# Nanobody substitutions against a Burkholderiales DNA packaging protein

The target was a DNA packaging protein from Burkholderiales, or possibly one domain of it.

Target sequence: MSILSLDLVKKHIKVDGNDEDTEIQLYLDAAEQYVNDFCDTKDEPFSVFPYPVQAAVLLIVGDLYENREMHVIKELYQNPAAENLLLPYRKF

Starting nanobody, numbered sequentially along the chain: QVQLVESGGGLVQAGGSLRLSCAASGSTFINNVKGWYRQAPGKERELVAAILWVQGKTYYADSVKGRFTISRDNAKNTVYLQMNSLKPEDTAVYYCAALLLRRRPSYWGQGTQVTVSS

A model of the two together, with the target as the first chain:
């Protein structure tokens, strides 16, 4: 079960219906996994997100949702805003 | 560079089965989403099934639940879609996708045609 509610995420990405709930939940679960991996939480994953980590999760879901219109891959890019929010929470 | 190669598409009668394969080459990615999307003529591409690679959690569109099964073979870096009880409405080009959260963008295959006749 994700820490952030699906309803919170849907408000962030401005989705009103339920038709995409499965896809949005997939992206939410993936984003939460990503922030734990980025922060190297290992056996102590977040149980509650600090607000900057929550913001990073929402940004990542937004990026996944906007890019669900699939295209042949042409170039790589990074999401520096989400990563900058996570940096203070990395465990070394 | 990651390349995704789909195989296993073709023509099948309604009620039949197909198994799609998606082999990833040049990839050692672990923390990603892998899945299948499809696009029928005149429609937008839609999610069919996905797997959250590390945790193994699976996701299915409502239209395919109970009929399709996504699975993986980590040793071959391959994801599969078993499609049973096929319907004409399943006719589409099926695309394999890998969403690399660290490096955005996503990787997509060239697609494989699945045609289900009445």
């Amino acid at each position: 079960m994700s820490i952030l509610s699906l309803d919170l995420v849907k408000k962030h990405i401005k989705v009103d219906g339920n038709d995409e709930d499965t896809e949005i939940q997939l992206y939410l679960d993936a984003a939460e996994q990503y922030v734990n991996d980025f922060c190297d939480t290992k056996d102590e994953p977040f149980s509650v997100f600090p607000y900057p980590v929550q913001a990073a999760v929402l940004l990542i879901v937004g990026d996944l949702y906007e890019n669900r219109e699939m295209h042949v891959i042409k170039e790589l890019y990074q999401n520096p805003a989400a990563e900058n929010l996570l940096l203070p929470y990395r465990k070394f | 560079q990651v390349q995704l190669v789909e195989s296993g598409g073709g023509l099948v009668q309604a009620g039949g089965s197909l198994r799609l394969s998606c082999a990833a080459s040049g990839s050692t990615f672990i923390n990603n989403v892998k899945g299948w999307y499809r696009q029928a003529p005149g429609k937008e591409r839609e999610l069919v099934a996905a797997i959250l690679w590390v945790q193994g959690k699976t996701y299915y569109a409502d239209s395919v639940k109970g009929r399709f099964t996504i699975s993986r073979d980590n040793a071959k870096n391959t994801v599969y879609l078993q499609m049973n009880s096929l319907k004409p409405e399943d006719t589409a080009v099926y695309y394999c996708a890998a969403l690399l959260l660290r490096r955005r963008p996503s990787y997509w295959g060239q697609g494989t045609q699945v045609t289900v006749s009445s």

All structures and changes in binding described here were predicted by computation, and none was measured.

## 1. Y to K at position 59, R to W at position 103

Relative to the starting design, this pair was likely very detrimental to binding. Binder Y59 in CDR2 had rested against target L26 and D29 and hydrogen-bonded to D29, while R103 in CDR3 had only grazed target L76, Y77 and Q78. The mutant could not be placed reliably on the target. Y59 had more contacts to lose, but the effects could not be separated. The starting design remained the running best.

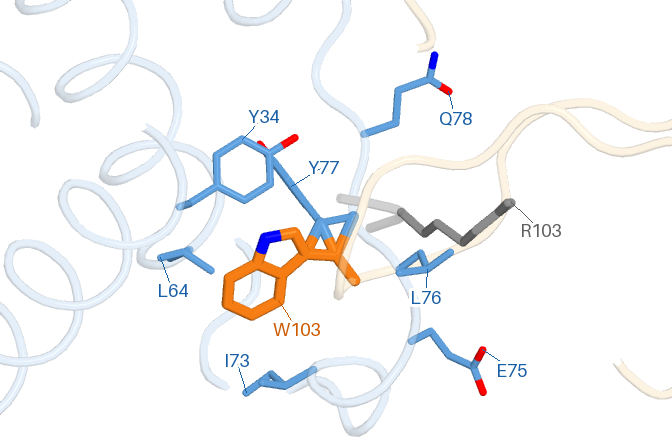
R to W at position 103 near target L76, Y77 and Q78, with the old side chain gray, the new one orange and target residues blue. In every panel, a dashed line is a polar contact in that particular model; only those that persist from model to model count as bonds in the text.

## 2. L to D at position 100

This substitution, when placed in the running best, was predicted to favor binding. Neither leucine nor aspartate at this CDR3 position kept a consistent contact with the target, so the contacts did not explain the gain. D100 was carried forward.

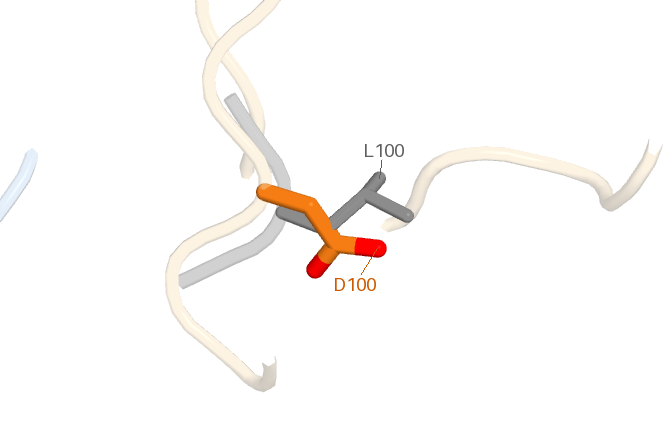
L to D at position 100, with no target residue close enough to be drawn.

## 3. V to I at position 33, V to A at position 54

With these substitutions, the modelled complex seemed more tightly bound, and both were kept. In CDR1, V33 had leaned on target L26, and the longer I33 also reached target Y27 and A30. Position 54 in CDR2 only brushed target Q33 before and after. Fuller coverage of a hydrophobic helix face was a plausible reason, although I33 was not tested alone and CDR3 contacts also shifted.

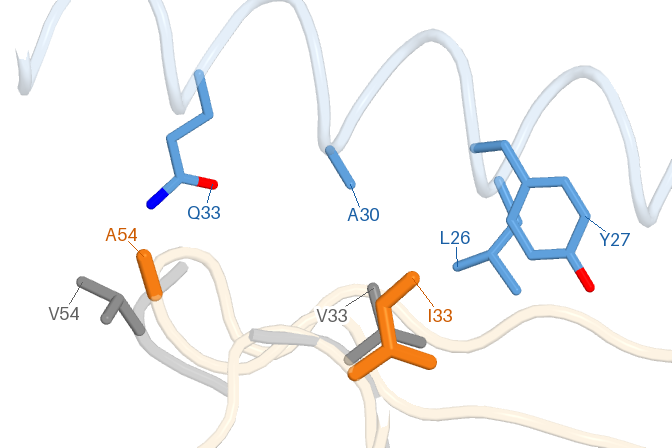
V to I at position 33 and V to A at position 54, with target L26, Y27, A30 and Q33.

## 4. R to M at position 102

This mutant was predicted to bind about as well as the running best and was not kept. R102 in CDR3 had lain against target Y34 and Q78 and formed a salt bridge with target D63. Methionine lost that bridge but contacted target Y34 and I60, with a backbone hydrogen bond to target Q78. The charge appeared dispensable.

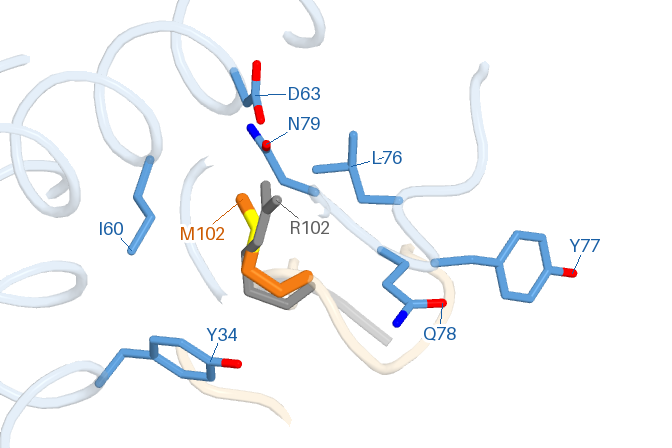
R to M at position 102, with target Y34, I60, D63 and Q78.

## 5. L to M at position 99, P to S at position 105

Relative to the running best, these CDR3 substitutions were likely beneficial for binding, and both were carried forward. M99 settled against target Y27 and L64, which L99 had only skimmed. P105 had contacted target E75, whereas S105 just grazed target L76. Binder Q55 gained a hydrogen bond to target Q33 and binder R104 a salt bridge with target D63, while binder R102 lost contacts. The flexible methionine or the removal of a rigid proline may have let the loop resettle.

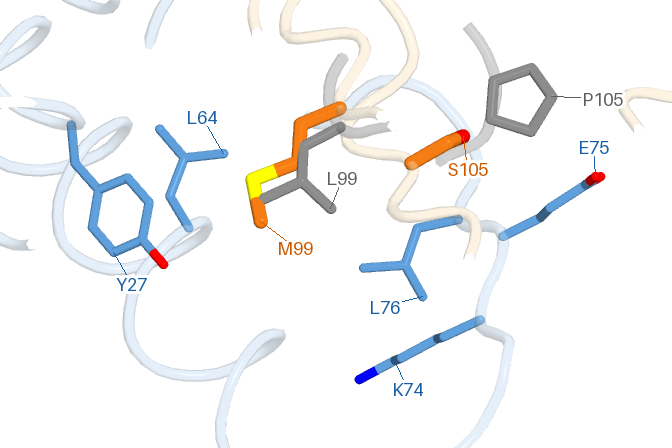
L to M at position 99 and P to S at position 105, with target Y27, L64, E75 and L76.

## 6. M to I at position 99, R to M at position 102

In the running best, this pair seemed inconsequential for predicted binding and was not adopted. I99 scarcely reached target Y27 and L64, and position 102 stayed in faint contact with target Y34 and Q78. This suggested that the closer fit of M99 was not essential.

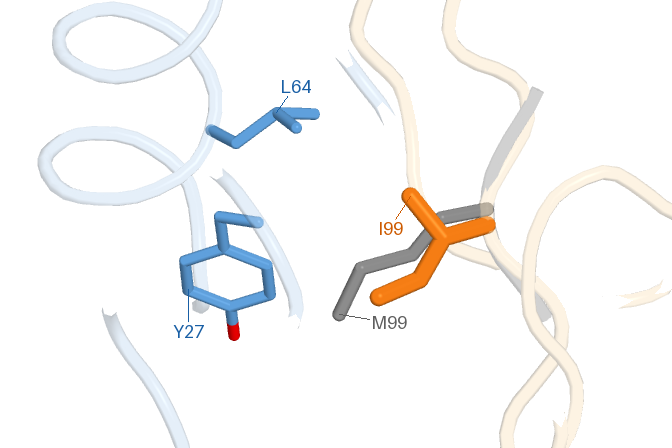
M to I at position 99, with target Y27 and L64.

## 7. N to I at position 31, R to M at position 102

With these substitutions, the modelled complex seemed about as tightly bound, and the running best stood. Position 31 in CDR1 made no lasting target contact with either side chain, and M102 only brushed target Y34. The added hydrophobic surface apparently had little to rest on.

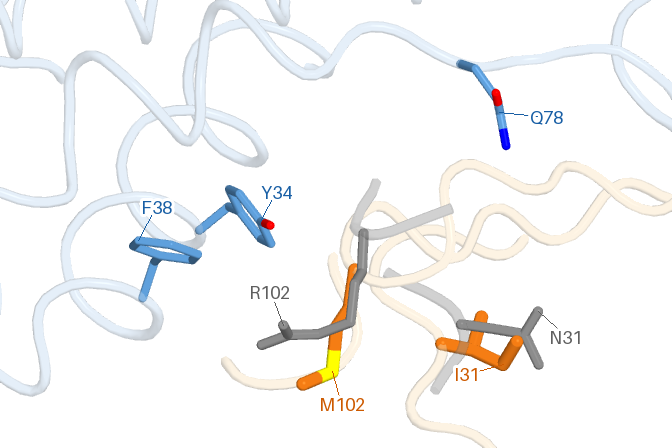
N to I at position 31 and R to M at position 102, with target Y34, F38 and Q78.

## 8. R to M at position 102

This single mutant, now in the background with M99 and S105, was predicted to be as good a binder as the running best. Light contact with target Y34 and Q78 became light contact with target Y34 and E83, consistent with a peripheral position. R102 stayed.

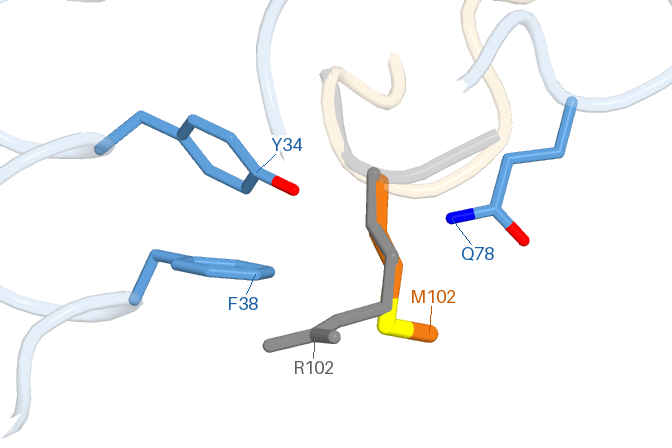
R to M at position 102, with target Y34, F38 and Q78.

## 9. L to V at position 101, S to T at position 106

These CDR3 substitutions were likely neutral for binding relative to the running best, and neither was kept. V101 lost leucine's contact with target A30 but retained target Y34, I60 and L64. T106 hydrogen-bonded to the backbone of target N67, which S106 had hardly touched. A smaller hydrophobic residue may have sufficed at 101, or new contacts may have offset a loss.

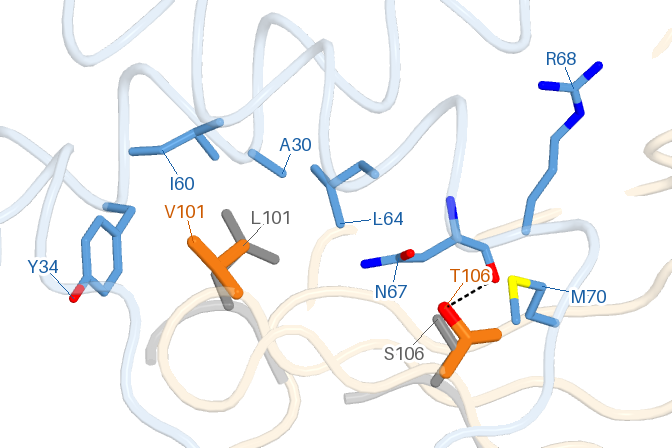
L to V at position 101 and S to T at position 106, with target A30, Y34, I60, L64 and N67.

## 10. I to T at position 33, Q to E at position 55

Placed in the running best, this pair was predicted to be highly unfavorable to binding and was dropped. I33 had covered target L26, Y27 and A30, and Q55 in CDR2 had hydrogen-bonded to target Q33. No dependable bound arrangement emerged for the mutant. A hydroxyl on the hydrophobic patch, a negative charge facing an acidic target, or both could have been responsible.

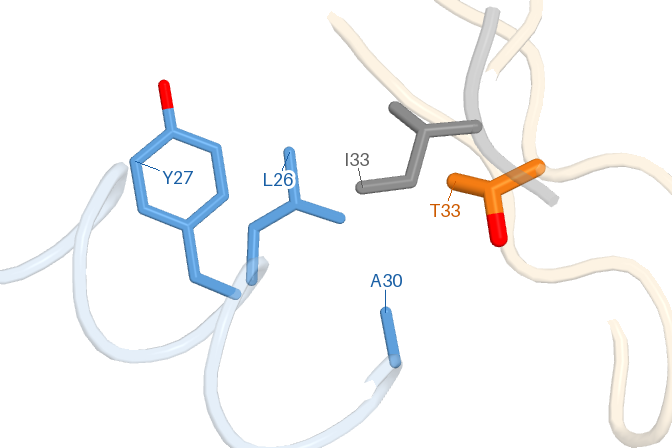
I to T at position 33, with target L26, Y27 and A30.

## 11. L to H at position 52

With this substitution, the modelled complex seemed far more loosely bound, so L52 stayed. This CDR2 leucine had sat against target D29 and A30, and the mutant's position on the target was uncertain. A rigid, polar ring probably fitted poorly against this part of the helix.

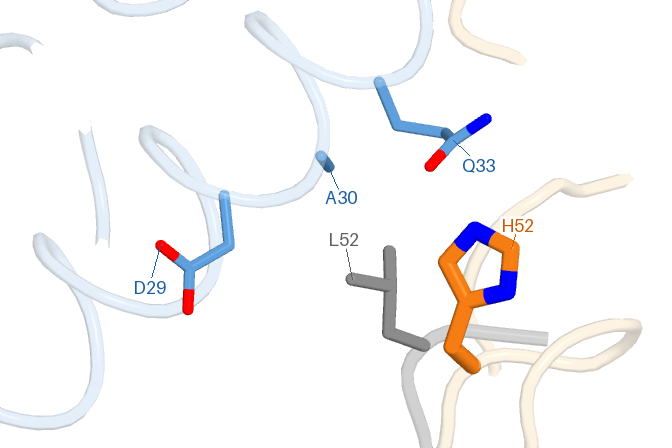
L to H at position 52, laid onto the earlier design's pose, with target D29, A30 and Q33.

## 12. A to G at position 50, R to K at position 104

This mutant was expected to bind about as well as the running best and was not kept. G50 in CDR2 gave up most of alanine's contact with target L26. In CDR3, R104 had formed salt bridges with target D63 and E83. K104 kept the E83 bridge and met target Q78 and the L76 backbone. New contacts elsewhere, including binder W53 against target A30, may have compensated for the losses.

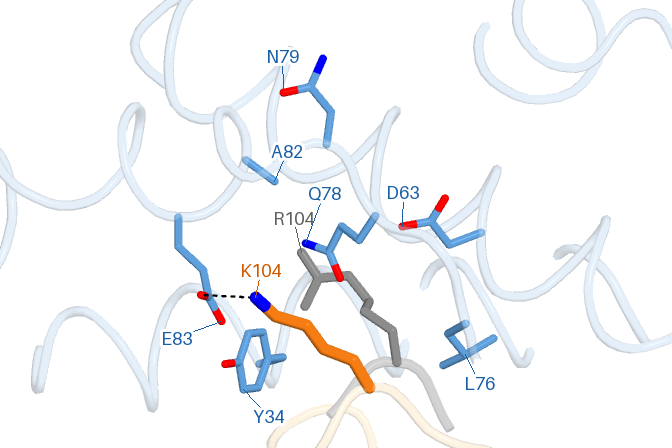
R to K at position 104, with target D63, L76, Q78 and E83.

## 13. I to T at position 33, Y to W at position 59

Relative to the running best, this pair was likely very detrimental to binding and was discarded. Binder I33 and Y59 had both pressed on target L26, and the mutant had no convincing binding orientation. Threonine may have been too polar, or tryptophan too bulky and unable to replace tyrosine's hydrogen bond to target D29.

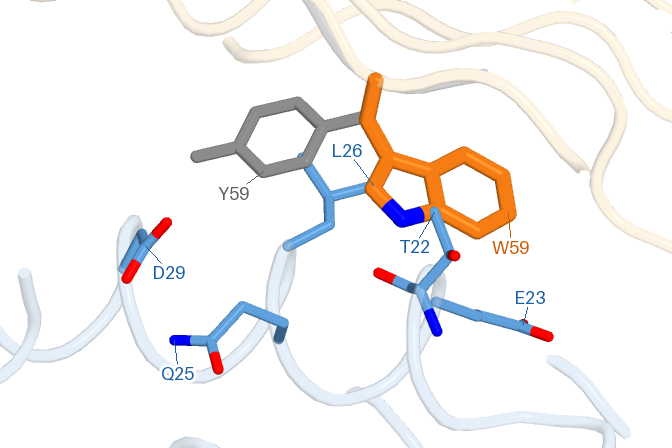
Y to W at position 59, laid onto the earlier design's pose, with target Q25, L26 and D29.

## 14. Y to K at position 59, Y to R at position 107

In the running best, these substitutions seemed strongly unfavorable to predicted binding, and neither was adopted. K59 still contacted target L26 and exchanged tyrosine's packing and hydrogen bond at target D29 for a salt bridge. R107 in CDR3 reached target I73, whereas Y107 had made no stable contact. The new interactions apparently did not make up for those lost, which included the bond from binder Q55 to target Q33.

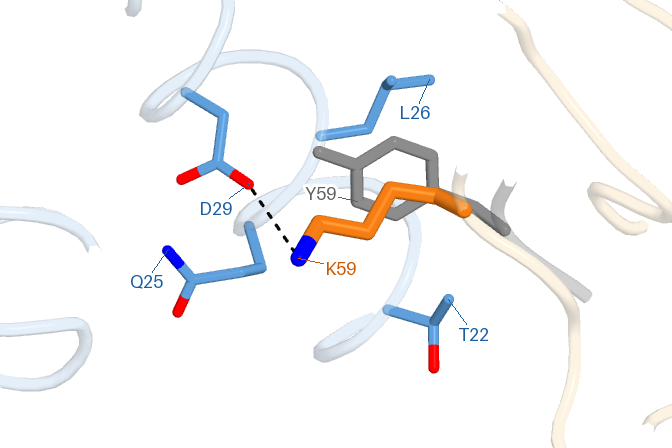
Y to K at position 59, with target T22, Q25, L26 and D29.

## 15. Q to N at position 55, L to G at position 101

With this pair, the modelled complex seemed more loosely bound, and the running best was unchanged. The shorter N55 lost the hydrogen bond to target Q33. L101 had filled the space among target A30, Y34, I60 and L64, where glycine only grazed I60. Emptying that hydrophobic site was a plausible cause, though N55 may have contributed.

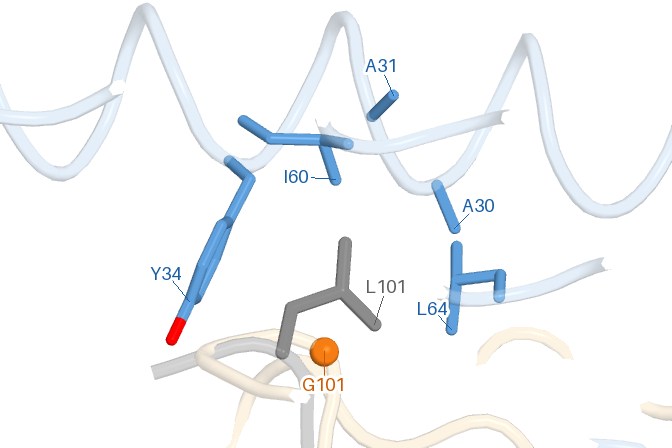
L to G at position 101, with target A30, Y34, I60 and L64.

## 16. Y to R at position 59

This mutant was predicted to be a far worse binder than the running best and was dropped. R59 lay along target Q25 and L26 and formed a salt bridge with target D29. The links from binder Q55 to target Q33 and from binder R104 to target E83 disappeared. As a lone substitution, it suggested that charge pairing could not replace the fit of tyrosine's ring and hydroxyl.

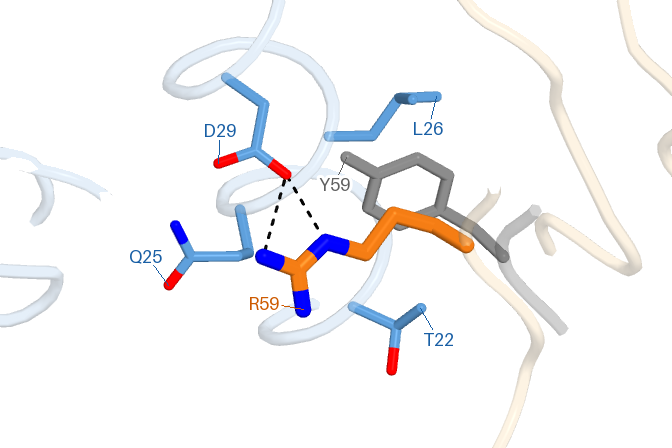
Y to R at position 59, with target T22, Q25, L26 and D29.

## 17. L to N at position 52, R to Q at position 102

Placed in the running best, this pair was predicted to be very unfavorable to binding and was not kept. N52 hydrogen-bonded to target Q33 but lost leucine's contact with target D29 and A30, while Q102 only brushed target Y34. Position 52 was the likelier cause, since polar histidine had also fared badly there and position 102 had tolerated losing its charge.

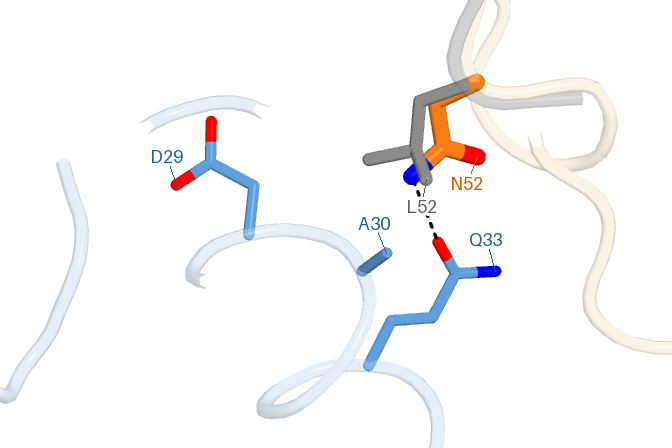
L to N at position 52, with target D29, A30 and Q33.

## The best design and what the predictions favored

The best design was mutant 5, which carried I33, A54, M99, D100 and S105. It was predicted to bind far better than the starting nanobody, with moderate confidence in the modelled interface.

Final sequence: QVQLVESGGGLVQAGGSLRLSCAASGSTFINNIKGWYRQAPGKERELVAAILWAQGKTYYADSVKGRFTISRDNAKNTVYLQMNSLKPEDTAVYYCAAMDLRRRSSYWGQGTQVTVSS

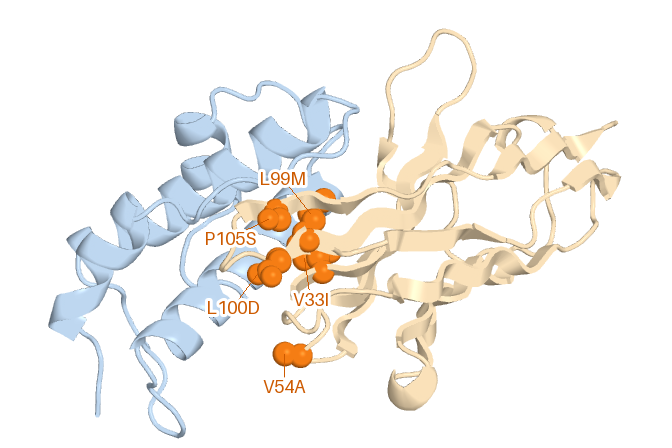
The whole final complex, with the target pale blue, the binder pale orange and side chains that differ from the start as orange spheres.

The predictions favored hydrophobic coverage of the target's helices. The clearest preferences were binder Y59, with its ring and hydroxyl at target L26 and D29, and aliphatic L52 against target D29 and A30. Paired substitutions also pointed to I33 over target L26, Y27 and A30, and to leucine or valine at 101 against target Y34, I60 and L64. Position 99 accepted methionine or isoleucine.

Polar contacts surrounded this core. Binder Q55 hydrogen-bonded to target Q33, and arginine or lysine at 104 paired with target E83. Binder Y37, L47, K57 and W108 met target Y27, L26, D29 and R68, respectively, but were never varied.

The predictions argued against polar residues at binder position 52 and against trading Y59 for a positive charge, even when a new hydrogen bond or salt bridge formed. Less certainly, because each came with another substitution, they also disfavored threonine at 33, tryptophan at 59 and glycine at 101.